Scientist: The starting design is a 67-residue minibinder against a rhodanese-like domain-containing protein from Bacteroidota.

Target: MLSYLKNKFFGPNIDYTELMQNGALIVDVRSPQEFNAGHAKKSKNIPLNVLKSKTASLKGKEIILVCKSGGRAGMAKSILKKEGIIAHNLGPWQRAQTL

Starting design: QSEIEEIYEILRFLYDYIEDMLPGNQEMRKVSTENIELALAIEEMMKDILKILRALIEKAEEALKKQ

Here is the predicted structure of the unmutated complex.
């Protein structure tokens, strides 16, 4: 059951290392305060509430979304989908630390 | 892994995911919500679901202590 829920909310097993090699961007949609307290080295902070206004630099690239536990990243994926941007919900930002 | 441990992990996953959505919904309401009544109703539903999940997590934790 847990693996089913993770696949439903975060998607199937995706080779994130290959995405990074192909120029994917890691976008952390947490608040600036949360980001400054700790984040994955290669991630950029674009808080959820300003994400739609900052999509110009994201177009043409695959996006790896992270947040605290996946909830905000799921919301972010929906926002980017409406803009025609391919995005993947990796969930907790700590999972991006090895990318 | 016992059935109770699996139930606990599922409840914990759902709680953490929805809890993470709550601040996202609140921030989005401030900048882009045209239907404030619907957004507030959704926020209250999320809070109610979190209360239910918290109660179920506590019951699962109590059951795990008895093993």
């Amino acid at each position: 059951m847990l693996s089913y829920l993770k696949n439903k909310f975060f998607g199937p097993n995706i080779d994130y290392t290959e995405l990074m090699q192909n120029g994917a961007l890691i976008v952390d949609v947490r608040s600036p305060q949360e980001f400054n307290a700790g984040h994955a080295k290669k991630s950029k902070n674009i808080p959820l509430n300003v994400l739609k206004s900052k999509t110009a630099s994201l177009k043409g690239k695959e996006i790896i979304l992270v947040c605290k536990s996946g909830g905000r990243a799921g919301m972010a994926k929906s926002i980017l989908k409406k803009e025609g941007i391919i995005a993947h919900n990796l969930g907790p930002w700590q999972r991006a630390q090895t990318l | 892994q016992s059935e109770i441990e699996e139930i606990y992990e599922i409840l914990r996953f759902l709680y953490d995911y929805i809890e993470d959505m709550l601040p996202g919904n609140q921030e989005m309401r401030k900048v882009s919500t045209e239907n404030i009544e619907l957004a507030l109703a959704i926020e209250e539903m999320m809070k109610d679901i979190l209360k239910i999940l918290r109660a179920l997590i506590e019951k699962a934790e109590e059951a795990l202590k008895k093993q």

How does it sit?

Colleague: The structures and binding effects here are all predicted by computation, not measured at the bench. The binder's first helix forms the interface. Its I10, F13 and Y17 cover a hydrophobic patch around target L5, F9 and F10. Binder D20 hydrogen-bonds to the backbone of target S69, G70 and G71 and forms a salt bridge with target R72. Farther along, binder E27, M28 and V31 gather around target N49.

Scientist: What does E9→A/I10→D/P23→T, in that helix, do?

Colleague: It ranks far better and becomes the baseline. T23 rests against target R72, which the proline only grazed, and binder E27 gains a salt bridge to that arginine. D10 keeps target L5 but loses target M1, while A9 has no lasting contact. Removing a proline may let the helix sit better, though no replacement is tested alone.

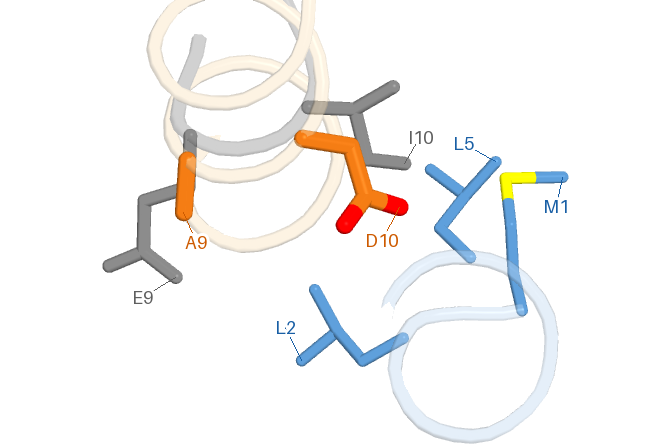
Binder I10→D and E9→A near target M1, L2 and L5, with old side chains gray, new ones orange and target residues blue. Throughout, dashed lines are the polar contacts of just the one model drawn; the text counts only contacts that most of the models share.

Scientist: And Q1→P/D16→A/E58→N on that baseline?

Colleague: It ranks about the same, so the baseline stays. Binder positions 1, at the chain's start, and 58, in the second helix, stay clear of the target. Position 16, in the first helix, only brushes target S69 with either side chain.

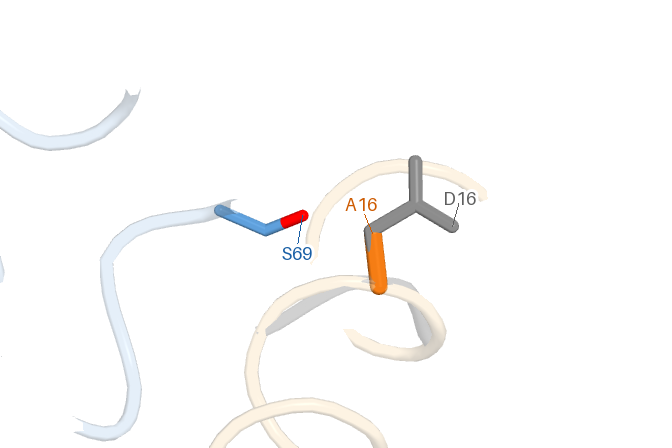
Binder D16→A beside target S69.

Scientist: What about F13→I/D16→A/Y17→L?

Colleague: That mutant is a poorer predicted binder. F13 lies against target L5, F9 and F10, whereas I13 holds none of them. L17 keeps target F9 and G70 but loses target F10 and G71. Since D16→A was tolerated before, the lost rings are the likelier cause: smaller aliphatic groups probably cover the target's phenylalanines less well.

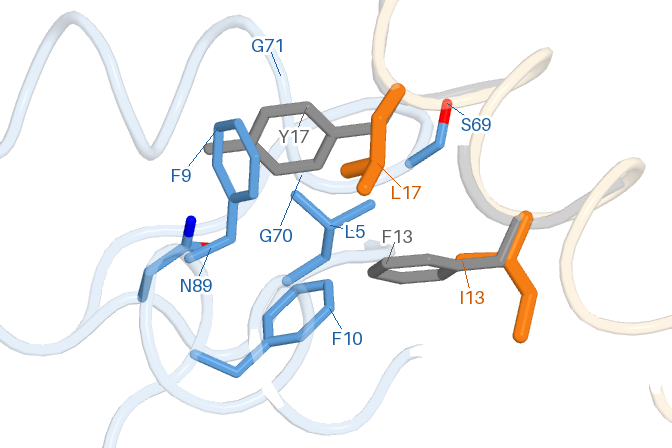
Binder Y17→L and F13→I with target L5, F9, F10, G70 and G71.

Scientist: How does A41→K/I42→T, in the second helix, fare?

Colleague: Predicted affinity is essentially unchanged, and the pair is not kept. Neither position engages the target before or after.

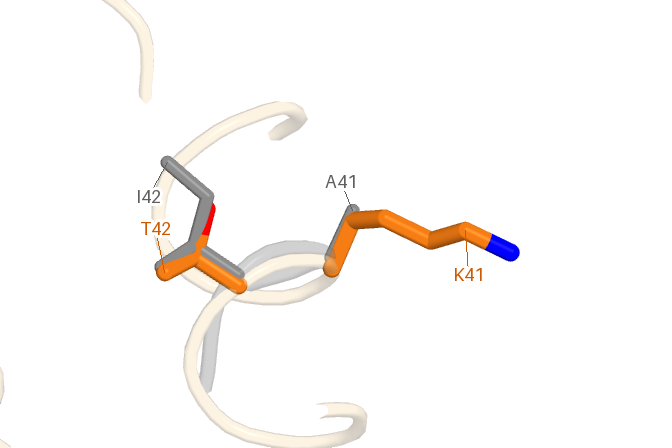
Binder A41→K and I42→T, with no target residue close enough to draw.

Scientist: Back in the first helix, what of D20→E/G24→A?

Colleague: It is predicted to destabilize the complex greatly. Yet E20 retains the backbone hydrogen bonds and the salt bridge, and A24 meets target R72 and M75, which the glycine hardly reached. Binder Y17 does lose target F10, and binder T23 loses target R72. The added bulk may shift the helix, but the contacts don't explain so large a drop.

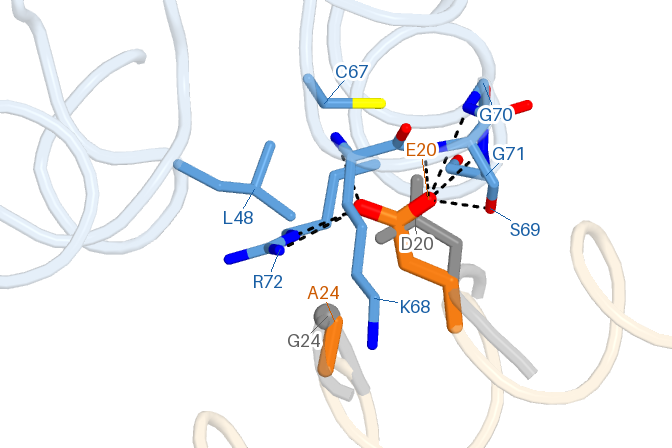
Binder D20→E and G24→A with target L48 and C67 through R72.

Scientist: What happens with Y17→L/E27→M?

Colleague: It ranks worse. L17 again loses target F10, and binder F13 slips off target L5 and F9. M27 lies along target P47, L48, N49 and R72, but cannot form glutamate's salt bridge. Either the missing ring or the missing charge could be responsible.

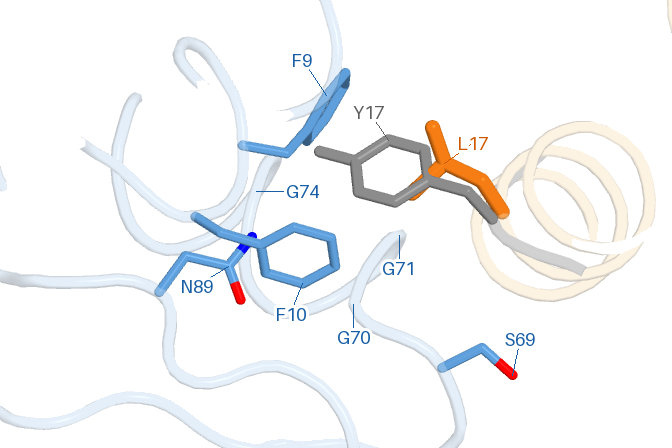
Binder Y17→L with target F9, F10, G70 and G71.

Scientist: And D10→I/Y17→N/G24→Y?

Colleague: This is a far poorer predicted binder. It has no reliable placement, so its new contacts are unknown. I10 merely restores the starting residue. More plausibly, the small, polar N17 leaves the target's phenylalanines uncovered, or Y24 crowds the space beside target L48 and R72.

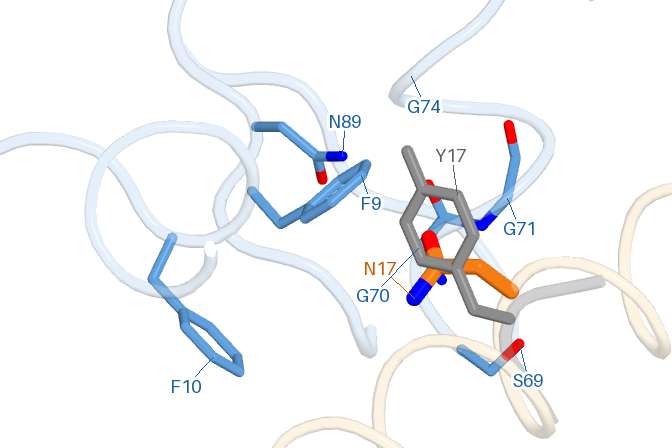
Binder Y17→N with target F9, F10, G70 and G71.

Scientist: Farther along that helix, what does N25→D/M28→L/V31→A do?

Colleague: It is expected to reduce affinity sharply. A31 retains only a glancing touch where valine rested on target N49. However, L28 meets target L48 and N49 as methionine did, and position 25 still just skims target M75. These small differences don't account for the size of the loss.

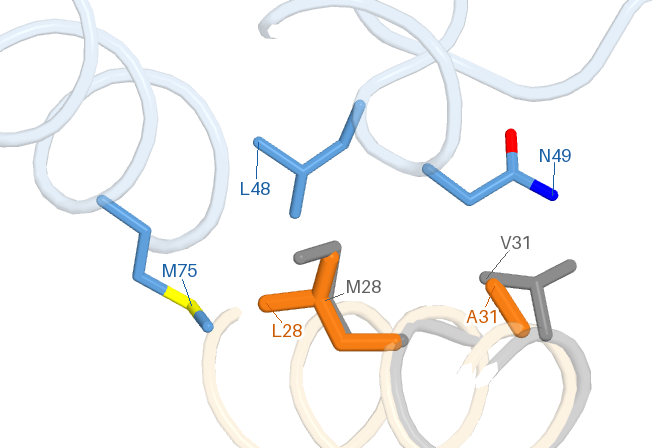
Binder M28→L and V31→A with target L48, N49 and M75.

Scientist: What about D10→F/E43→D?

Colleague: It is a better predicted binder and becomes the new baseline. F10 reaches target L2 as well as L5, and a nonpolar ring should suit those leucines better than a carboxylate does. Position 43, in the second helix, makes no stable contact either way, so F10 is the likelier contributor, though it isn't isolated.

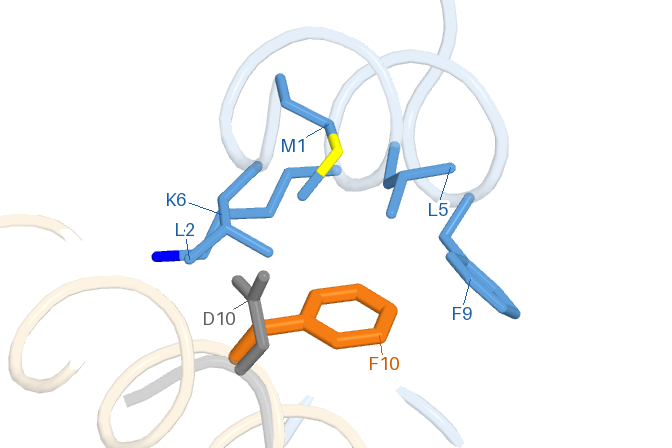
Binder D10→F among target M1, L2, L5, K6 and F9.

Scientist: From there, how does D16→A/E19→D compare?

Colleague: It ranks about level and is not carried forward. Position 16 still grazes target S69. Binder E19 has no persistent contact in this baseline, and D19 only brushes target K68, so little changes at the interface.

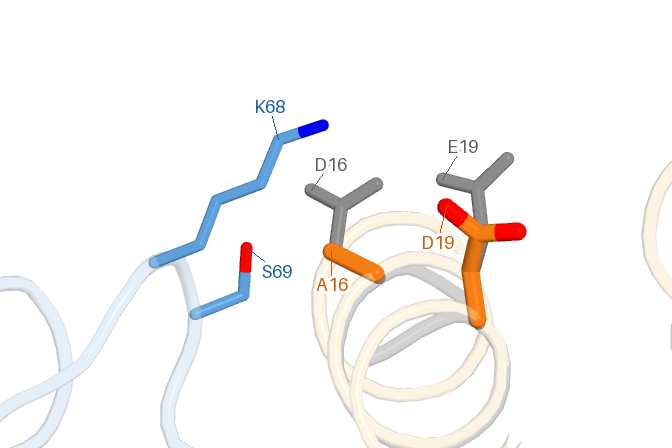
Binder D16→A and E19→D near target K68 and S69.

Scientist: And F10→W/L14→I/D20→Y?

Colleague: It ranks far worse, with no trustworthy arrangement on the target. In the baseline, F10 and L14 sit on the hydrophobic patch, L14 against target F9, while D20 holds the loop around target G70. Tyrosine is bulky and uncharged, making it the main suspect, although the other replacements may contribute.

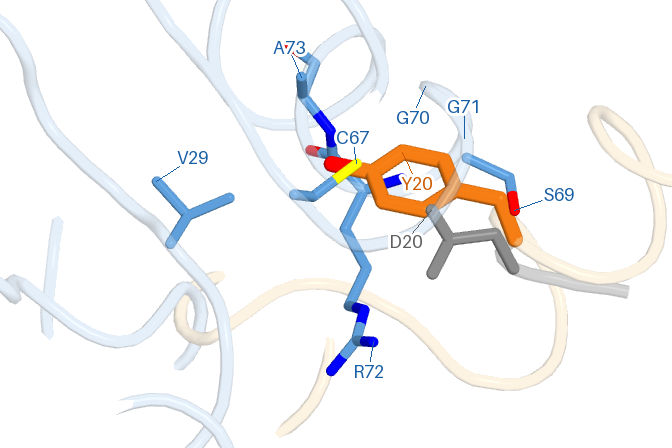
Binder D20→Y, overlaid on the baseline pose, with target C67 and S69 through A73.

Scientist: What does Q1→P/D16→A do on this baseline?

Colleague: Expected affinity hardly moves, and the baseline stands. Position 1 remains off the target, and alanine skims target S69 just as aspartate does. The charge at binder position 16 looks dispensable.

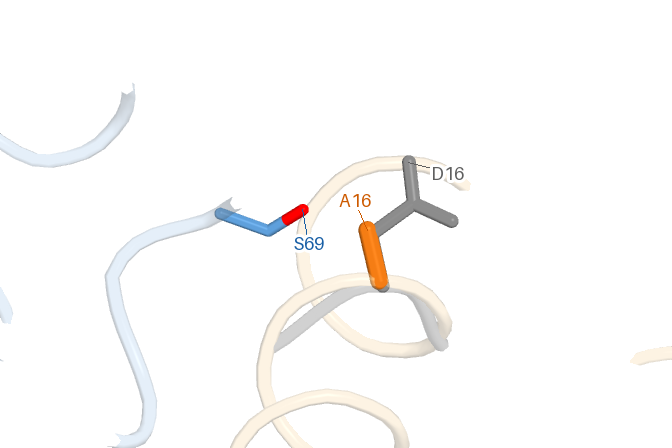
Binder D16→A next to target S69.

Scientist: How about E6→D/M21→Y/E27→Y, all in the first helix?

Colleague: It is predicted to destabilize the complex severely. Y27 leans on target S31, giving up the salt bridge to target R72 and a backbone hydrogen bond to target N49. Y21 adds target M75 to its contact with target G71, and D6 loses a faint touch on target L2. Losing the salt bridge may outweigh removing E27's charge from beside target E34, but the replacements can't be separated.

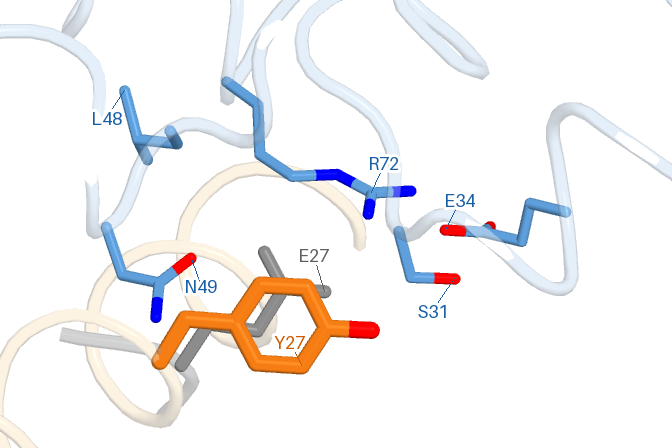
Binder E27→Y with target S31, E34, N49 and R72.

Scientist: And A9→E/D16→N/I18→T in the same helix?

Colleague: It is a comparable predicted binder and is not adopted. Positions 9 and 18 hold nothing on the target before or after, and N16 still just reaches target S69. Binder Y17 loses target F10 here too, so that contact alone probably doesn't explain the earlier losses.

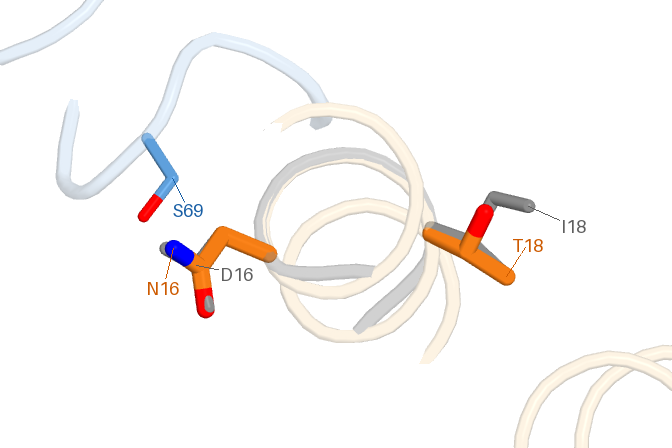
Binder D16→N and I18→T with target S69.

Scientist: What comes of I7→V/N25→Q/V31→Y?

Colleague: It is expected to reduce affinity. Position 7 stays out of contact, Q25 meets target M75 more fully than asparagine did, and Y31 takes valine's place against target N49. Binder E27 loses its backbone hydrogen bond to that residue, hinting that the large ring fits awkwardly there.

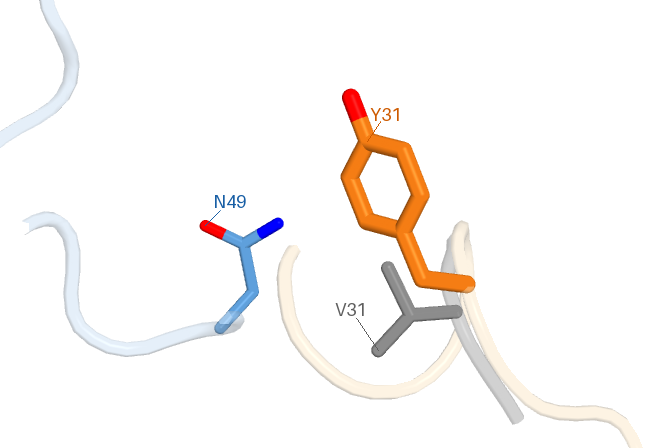
Binder V31→Y beside target N49.

Scientist: What about E6→I/D20→Q/E27→H?

Colleague: That mutant is a much poorer predicted binder and cannot be placed with confidence. E6 was peripheral, but D20 and E27 both paired with target R72. Removing both charges is the probable cause, and glutamine's amide should also hold the loop's backbone NH groups less well than a carboxylate.

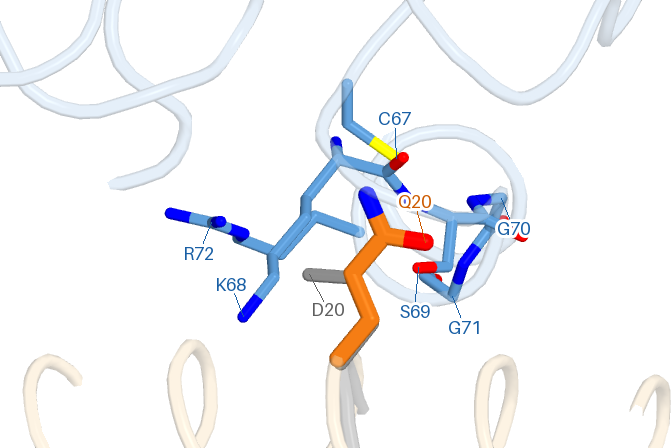
Binder D20→Q, overlaid on the baseline pose, with target C67 through R72.

Scientist: And E6→Y/D20→R/T23→D?

Colleague: It ranks far worse, again without a dependable pose. D20 and T23 both lay against target R72. A long, positive side chain at position 20 would probably repel that arginine and suit the backbone NH groups poorly, though Y6 and D23 may also matter.

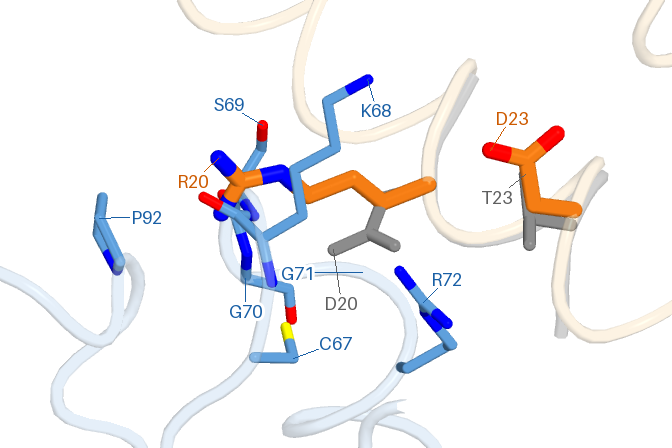
Binder D20→R and T23→D, overlaid on the baseline pose, with target C67 through R72.

Scientist: Which design is best overall?

Colleague: The one carrying E9→A/I10→F/P23→T/E43→D relative to the start. It ranks far better than the starting design, and its interface is confidently predicted.

Final design: QSEIEEIYAFLRFLYDYIEDMLTGNQEMRKVSTENIELALAIDEMMKDILKILRALIEKAEEALKKQ

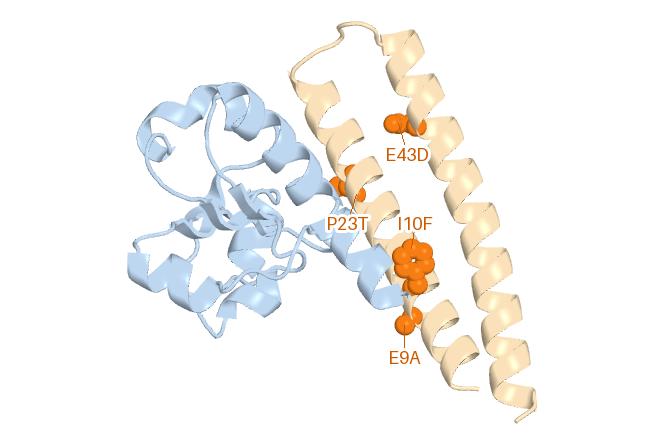
The whole final complex, with the target pale blue, the binder pale orange and side chains that differ from the start as orange spheres.

Scientist: So what does this target want from a binder?

Colleague: The predictions favor a helix anchored by aspartate at position 20, facing the backbone of target S69 to G71 and the charge of target R72. Every mutant replacing it ranks far worse, even with glutamate, though each carries other replacements too. Binder T23 and E27 also engage that arginine, by packing and by a salt bridge respectively.

On one side, the predictions favor aromatic F10, F13 and Y17, with L14, over the target's N-terminal leucines and phenylalanines. On the other, they favor medium-sized nonpolar groups: M21 against target G71, M28 against target L48 and N49, and V31 against target N49.

With the same caution about combined replacements, they disfavor proline at 23, smaller side chains at 13 and 17, anything larger than glycine at 24, losing the acid at 27, and resizing V31. Position 16 and the tested second-helix positions appear tolerant.